# Mutating a nanobody against an ACT domain-containing protein from Pseudonocardiaceae

Target sequence: MTSTLEAPADRRPARPAERDLVAQRGVTAHVSGGLDGTLRVVAMLRGRMYRVHDLTVEVRDGVVESRISATVSLTSAQADLLLERLRRMPAVVSADHG

Starting nanobody, numbered sequentially along the chain: QVQLVETGGGLVQAGGSLRLSCAASGSTSSLKVMGWFRQAPGKEREFVATIILEILLKYYADSVKGRFTISRDNGKNMVYLQMHSLKPEDTAIYYCAASESISNVTTLNLDYWGQGTQVTVSS

The two are predicted to dock like this:
């Protein structure tokens, strides 16, 4: 009989360490307004002192939106907050994890 | 007043990898953008990847996103293009380019150009 003594590391309690852990996490946003829109996102990230490790833009011919991907040191809760902040920006059409 | 020298081109099989390097010399402290453009035979020169140096913001053409990575060294005088999963359609002369303005980060209106390095991807 495998006892409940092993249960603390089961499906739920072990998750708090992952949620509290600062890790490199990805967010992706679709941003309008070309360079100006992109720089507004950059300005927000810098103004709020996010630790950004990588910031890339995918440019597609004929597409007015820029796809911006950022790798940022965040806890899980901080990543959710960053997405909320991105989604509230006028230039940001959408934002998601990844 | 700025000179750009590309290295690292060559012949590689499809699916292979190659790393291009660009060294900038001269009055480099005013540079804000560096990057890579390419021109295949019979085609117009096209944007591949650029980086805004001060903030490390990287731009990629859709056709290379996920396969190519642009990077710089800490001295702001070297920029690299790491190419993976190369396809025959990547065959082109690759040019390093640089600008003192961020206004044309993905267009052909950059201030300085290298002589180019040939990349040939065989099928």
């Amino acid at each position: 009989m495998t006892s409940t003594l092993e249960a603390p590391a089961d499906r739920r309690p072990a998750r708090p360490a992952e949620r509290d852990l600062v890790a490199q996490r990805g967010v992706t946003a679709h941003v309008s307004g070309g360079l100006d829109g992109t720089l507004r996102v950059v300005a927000m990230l810098r103004g709020r002192m996010y630790r950004v490790h990588d910031l890339t833009v995918e440019v597609r011919d004929g597409v007015v939106e820029s796809r911006i991907s950022a790798t940022v040191s965040l806890t899980s809760a901080q990543a959710d907050l960053l997405l909320e902040r991105l989604r509230r920006m006028p230039a940001v059409v959408s934002a998601d994890h990844g | 007043q700025v000179q750009l020298v590309e290295t690292g081109g060559g012949l590689v099989q499809a699916g292979g990898s190659l790393r291009l390097s660009c060294a900038a010399s001269g009055s480099t402290s005013s540079l804000k953008v560096m990057g890579w453009f390419r021109q295949a035979p019979g085609k117009e020169r096209e944007f591949v990847a650029t980086i805004i140096l001060e903030i490390l913001l990287k731009y990629y053409a859709d056709s290379v996103k996920g396969r190519f990575t642009i990077s710089r060294d800490n001295g702001k005088n070297m920029v690299y293009l790491q190419m993976h999963s190369l396809k025959p359609e990547d065959t082109a002369i690759y040019y390093c380019a640089a600008s003192e303005s961020i206004s044309n980060v993905t267009t052909l209106n950059l201030d300085y150009w290298g002589q180019g390095t040939q990349v040939t991807v065989s099928s």

Every structure and binding outcome here comes from prediction rather than experiment.

1. What happens when the starting nanobody, our template, takes valine in place of Leu57, leucine in place of Lys58, tryptophan in place of Tyr59 and glycine in place of Ser103? Result: Predicted affinity decreases sharply. In the template's CDR2, Leu57 rests against target Val42, Leu55 and Val57, and Tyr59 against target Val57 and Val59. Lys58 forms a salt bridge with target Asp54, which leucine cannot make. The mutant has no reliable modelled placement, so no single mutation can be blamed.

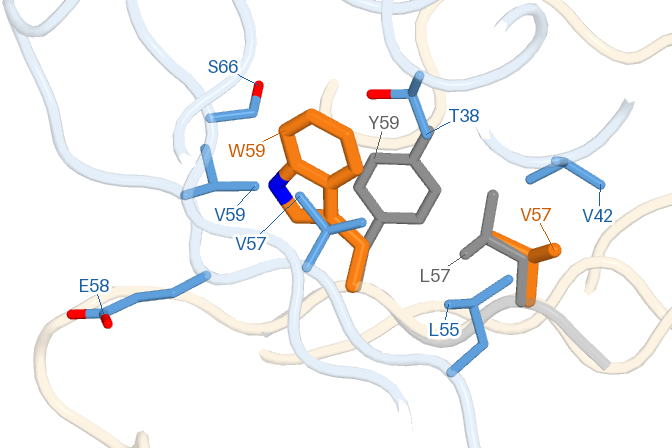
Trp59 and Val57 overlaid on the template's pose near target Val42, Val57 and Val59, with old side chains gray, new ones orange and target residues blue. In every panel, a dashed line is a polar contact in that particular model; the text counts only contacts that most of the models share.

2. How does the template respond to aspartate in place of Ile52, leucine in place of Ile55, isoleucine in place of Leu57 and arginine in place of Ser103? Result: The mutant underperforms badly in silico, and its new contacts are uncertain. Ile52 in CDR2 and Ser103 in CDR3 both graze target Leu35, while Ile55 skims target Leu39, Val42 and Arg46. Aspartate may be a poor neighbour for this largely hydrophobic helical surface.

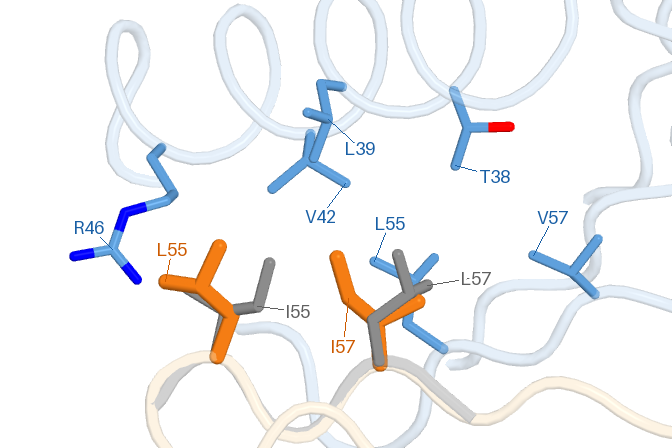
Ile57 and Leu55 overlaid on the template's pose near target Leu39, Val42 and Arg46.

3. What about valine in place of Ile55, glutamine in place of Leu56, arginine in place of Lys58 and alanine in place of Thr106? Result: These mutations are predicted to destabilize the complex greatly. Leu56 lightly touches target Leu55, and Thr106 target Val59. Arginine keeps the charge that pairs with target Asp54, so preserving that charge is not enough in this combination.

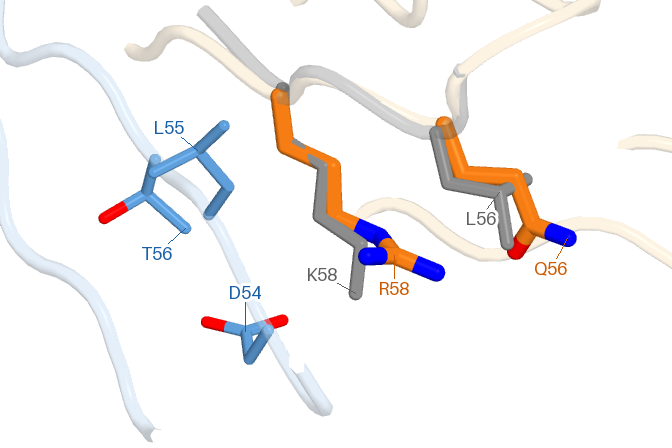
Arg58 and Gln56 overlaid on the template's pose near target Asp54, Leu55 and Thr56.

4. What follows from arginine in place of Ser103 and isoleucine in place of Thr106, both in CDR3? Result: Predicted affinity increases, and this mutant becomes the template. Where serine only brushed target Leu35, Arg103 packs against it and forms a salt bridge with target Asp36. Ile106 turns a glancing contact with target Val59 into real packing. Added reach, charge pairing and hydrophobic surface plausibly all help, though their shares are unknown.

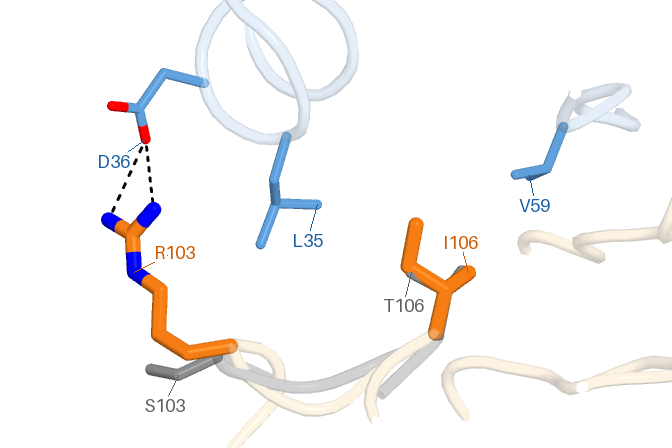
Arg103 and Ile106 with target Leu35, Asp36 and Val59.

5. How does the new template fare with leucine in place of Tyr59 and threonine in place of Ile106? Result: The pair is predicted to be strongly deleterious. Both original side chains lie against target Val59, and Tyr59 also covers target Val57. Shrinking both may leave this strand poorly covered in this setting, but there is no dependable model to confirm it.

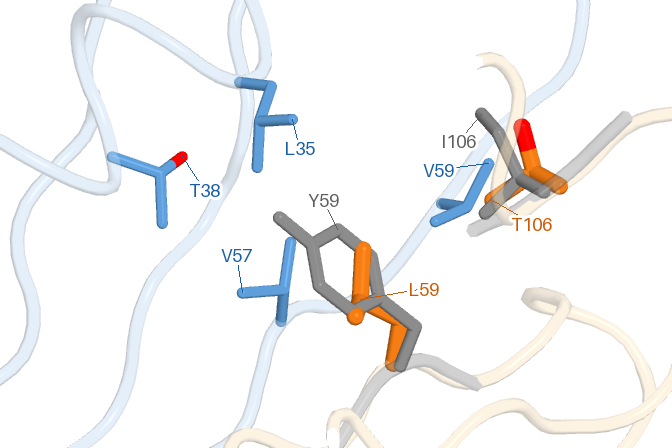
Leu59 and Thr106 overlaid on the template's pose near target Val57 and Val59.

6. Suppose CDR2 carries tyrosine in place of Ile55 and valine in place of Tyr59? Result: In silico, the mutant greatly underperforms the template. Ile55 now leans on target Arg46, where a ring would need more room, while valine has far less reach than Tyr59 toward the target's strand. Either could matter.

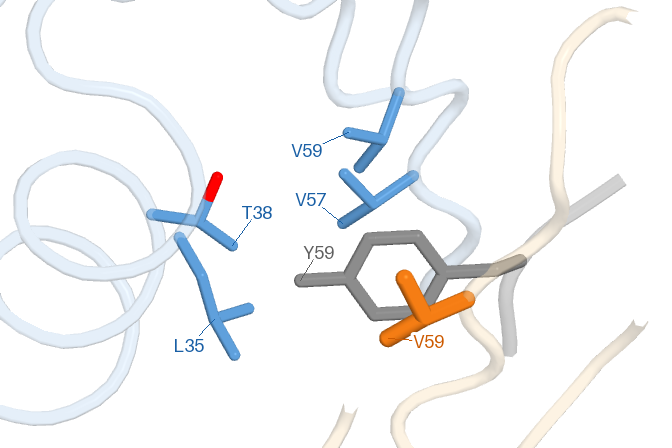
Val59 with target Leu35, Thr38, Val57 and Val59.

7. What is the effect of arginine in place of Glu54 and phenylalanine in place of Tyr59? Result: A large decrease in affinity is predicted. Glu54 sits at the edge of target Arg46, so reversing its charge could introduce repulsion. Phenylalanine keeps the ring and drops only the hydroxyl, but its effect cannot be separated out.

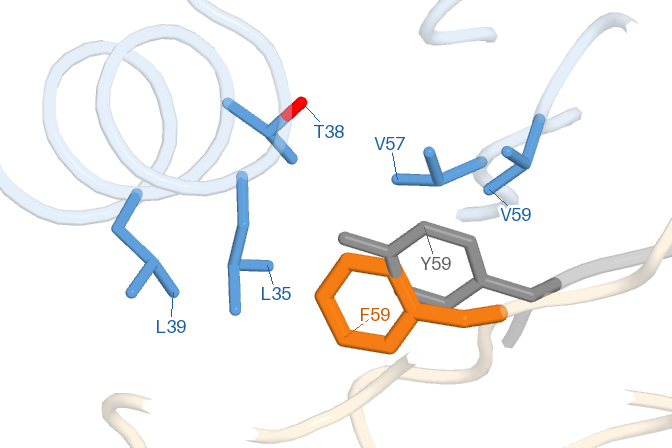
Phe59 with target Leu35, Thr38, Val57 and Val59.

8. What comes of aspartate in place of Ser101 and phenylalanine in place of Val105? Result: These CDR3 mutations are predicted to destabilize the complex severely. Neither original residue touches the target consistently, so contacts do not explain the loss. An altered loop shape is one possibility.

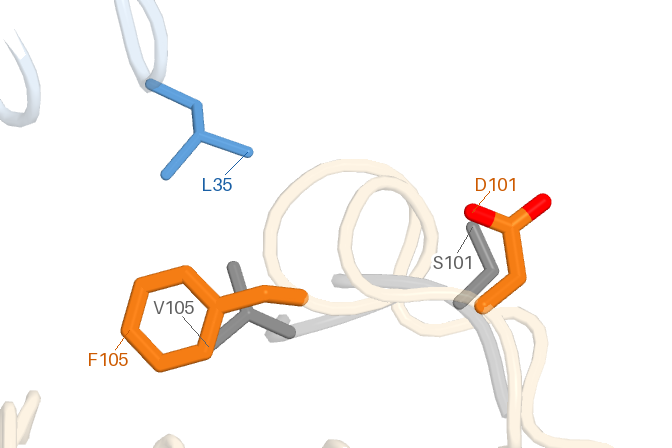
Phe105 and Asp101 overlaid on the template's pose near target Leu35.

9. And phenylalanine in place of Leu57 with arginine in place of Tyr59? Result: The mutant falls far below the template in silico. Leu57 nestles among target Thr38, Val42, Leu55 and Val57, between helix and strand. A rigid ring may crowd that space, while arginine would bring a charge to the target valines beside Tyr59.

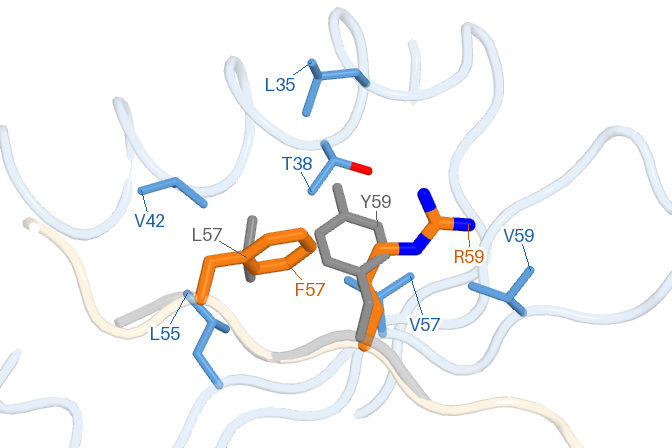
Phe57 and Arg59 overlaid on the template's pose near target Val42, Val57 and Val59.

10. How do leucine in place of Ile52, phenylalanine in place of Leu57, glycine in place of Ile102 and phenylalanine in place of Arg103 act together? Result: Predicted affinity decreases steeply. Ile102 and Arg103 both press on target Leu35. Glycine has no side chain to offer there, and Phe103 cannot form the salt bridge to target Asp36. These losses may compound any crowding from Phe57.

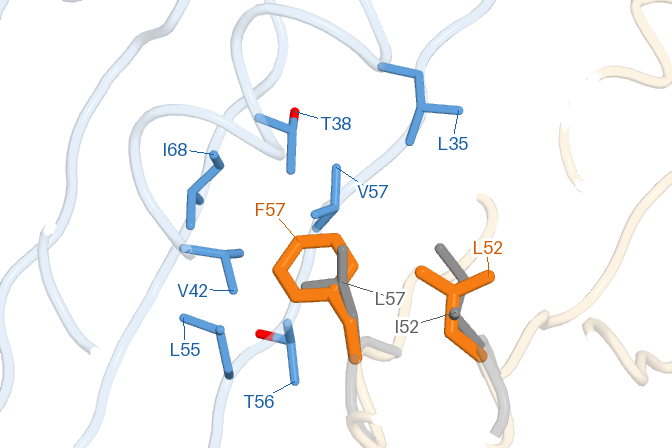
Phe57 and Leu52 overlaid on the template's pose near target Leu35, Val42 and Val57.

11. What if the template has glutamate in place of Ile52, alanine in place of Lys58, leucine in place of Ile106 and aspartate in place of Thr107? Result: The set is predicted to be highly deleterious. Alanine gives up Lys58's salt bridge to target Asp54 and much of its surface against target Thr56. Thr107 has no steady contact to lose, but two added acids may sit poorly near a site already bearing several.

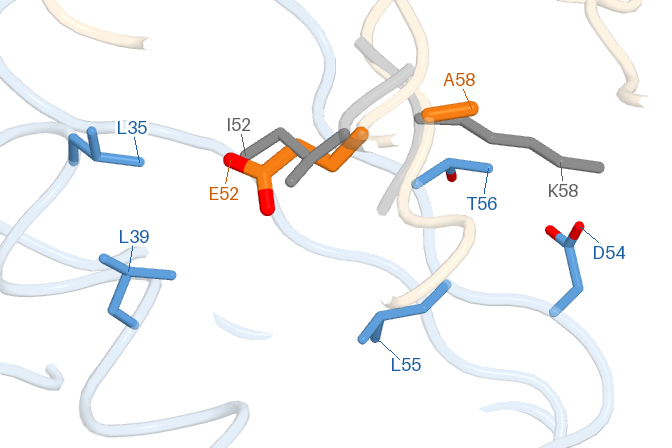
Ala58 and Glu52 overlaid on the template's pose near target Leu35, Asp54 and Thr56.

12. Where do phenylalanine in place of Ile52 and threonine in place of Ile55 lead? Result: This mutant underperforms by a wide margin in silico. Ile52 only grazes target Leu35, while Ile55 packs against target Arg46. Smaller, polar threonine may weaken that packing, though the mutant's contacts cannot be established.

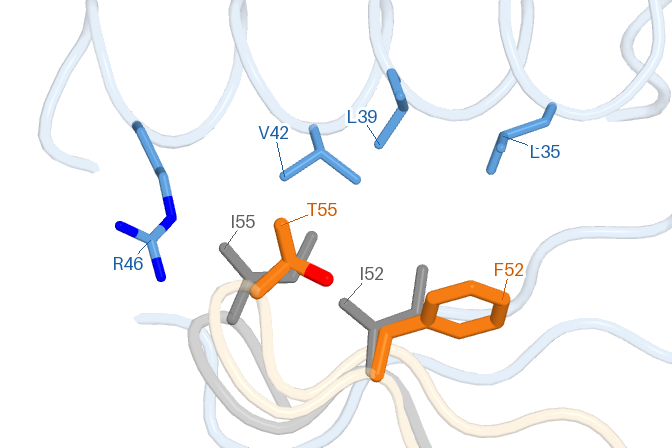
Thr55 and Phe52 overlaid on the template's pose near target Leu35, Val42 and Arg46.

13. What results from methionine in place of Ile55, tryptophan in place of Leu56, phenylalanine in place of Leu57 and tyrosine in place of Arg103? Result: The complex is predicted to be greatly destabilized. Two neighbouring rings in CDR2 may be too bulky where leucines met target Leu55, and tyrosine lacks the charge to pair with target Asp36.

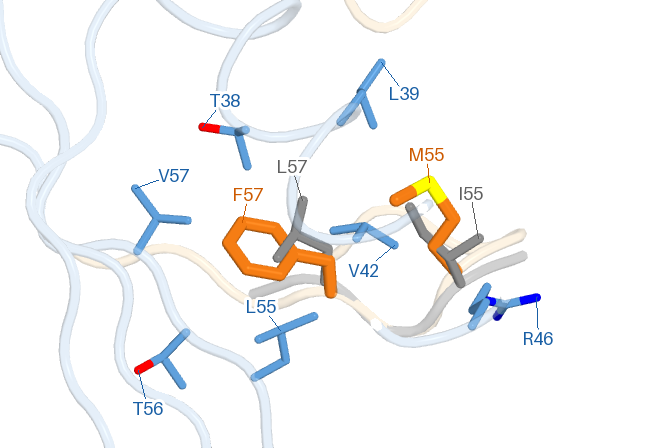
Phe57 and Met55 overlaid on the template's pose near target Val42, Arg46 and Leu55.

14. How does the template take aspartate in place of Glu54 and serine in place of Ile106? Result: There is a steep decrease in predicted affinity. Aspartate keeps the negative charge near target Arg46 on a shorter arm. Serine has no methyl group to set against target Val59, so lost packing is a plausible cause.

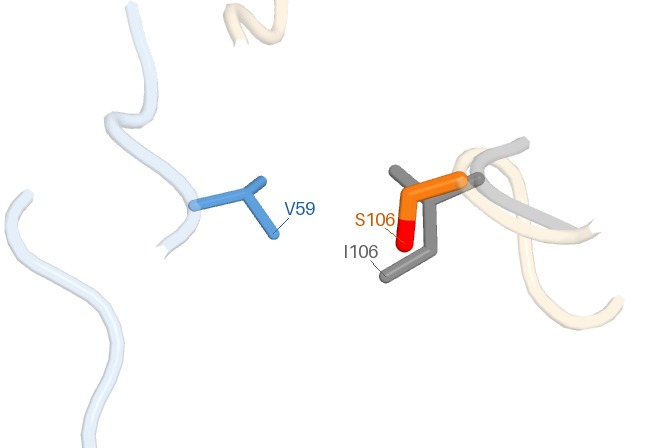
Ser106 overlaid on the template's pose near target Val59.

15. What about arginine in place of Ile52, glutamine in place of Lys58, leucine in place of Ile102 and tyrosine in place of Arg103? Result: Together they are predicted to be very deleterious. The salt bridges to target Asp54 and Asp36 both lose their positive partner, and three side chains around target Leu35 change at once. Any of these could contribute.

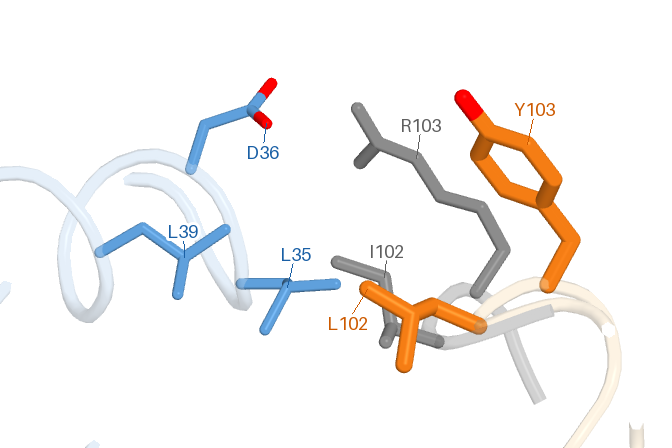
Tyr103 and Leu102 overlaid on the template's pose near target Leu35, Asp36 and Leu39.

16. What happens with phenylalanine in place of Ile52, isoleucine in place of Leu56, leucine in place of Tyr59 and threonine in place of Ile106? Result: The mutant far outperforms the template in silico and replaces it. Ile56 packs against target Val52 and Asp54, where leucine only brushed target Leu55. Thr106 keeps the packing on target Val59 and adds a hydrogen bond to the backbone of target Gly62, which isoleucine's side chain cannot make. Phe52 still just grazes target Leu35, and Leu59 touches the strand more lightly than tyrosine did. Ile55 takes over contact with target Val42 from Leu57, and Ile102 leaves target Leu35. The binder's Asp62 trades an unfavourable closeness to target Glu58 for one to Glu65. Leu59 and Thr106 fared badly as a pair in mutant 5, so Phe52, Ile56 or both appear to change how they fit.

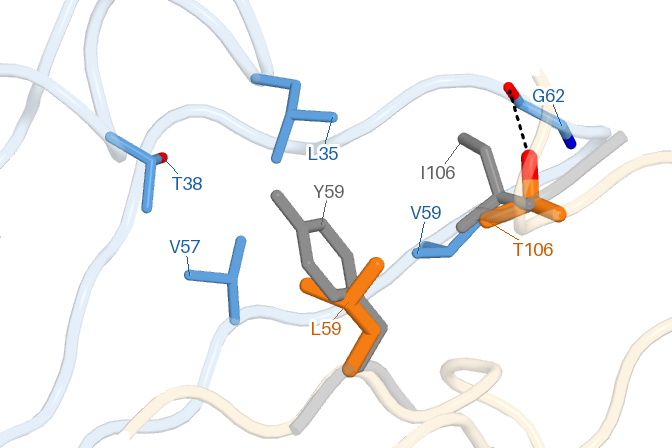
Leu59 and Thr106 with target Val57, Val59 and Gly62.

Mutant 16 is the best design overall, with a confidently modelled interface and predicted binding far better than the start's. It carries Phe52, Ile56, Leu59 and Arg103, with the original Thr106 restored.

Final sequence: QVQLVETGGGLVQAGGSLRLSCAASGSTSSLKVMGWFRQAPGKEREFVATIFLEIILKLYADSVKGRFTISRDNGKNMVYLQMHSLKPEDTAIYYCAASESIRNVTTLNLDYWGQGTQVTVSS

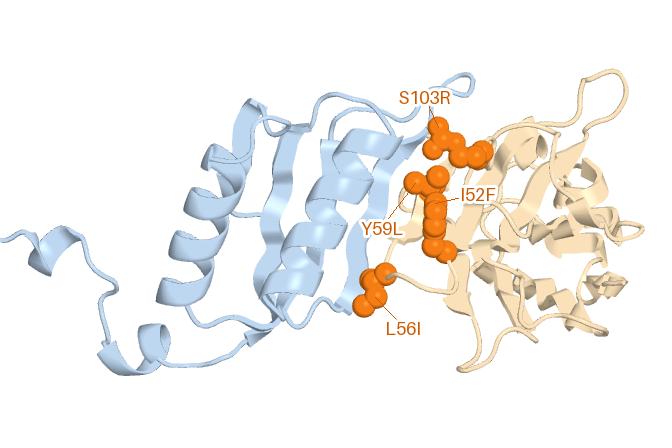
The final complex, with the target pale blue, the binder pale orange and side chains that differ from the start as orange spheres.

The predictions favor a binder that pairs with the target's exposed strand. Backbone hydrogen bonds run from Lys58 to target Leu55 and Val57, from Tyr60 to target Val57 and Val59, and from Asp62 to target Val59. Complementary charges flank them: Lys58 meets target Asp54, and framework Asp62 and Lys65 meet target Arg60 and Glu58.

They also favor branched aliphatic side chains at binder positions 55 to 57, against target Val42, Val52 and Thr38. Phe47 and Thr106 cover target Val59, with threonine also bonding to target Gly62. Arg103 is retained, although its salt bridge is not among the final contacts.

Mutants with a charge at binder position 52, a ring at 57, or a replacement for Ile55 or Lys58 all fare poorly in the predictions, though always alongside other mutations. Treat those as choices to avoid provisionally, and judge positions 59 and 106 together with the rest of CDR2.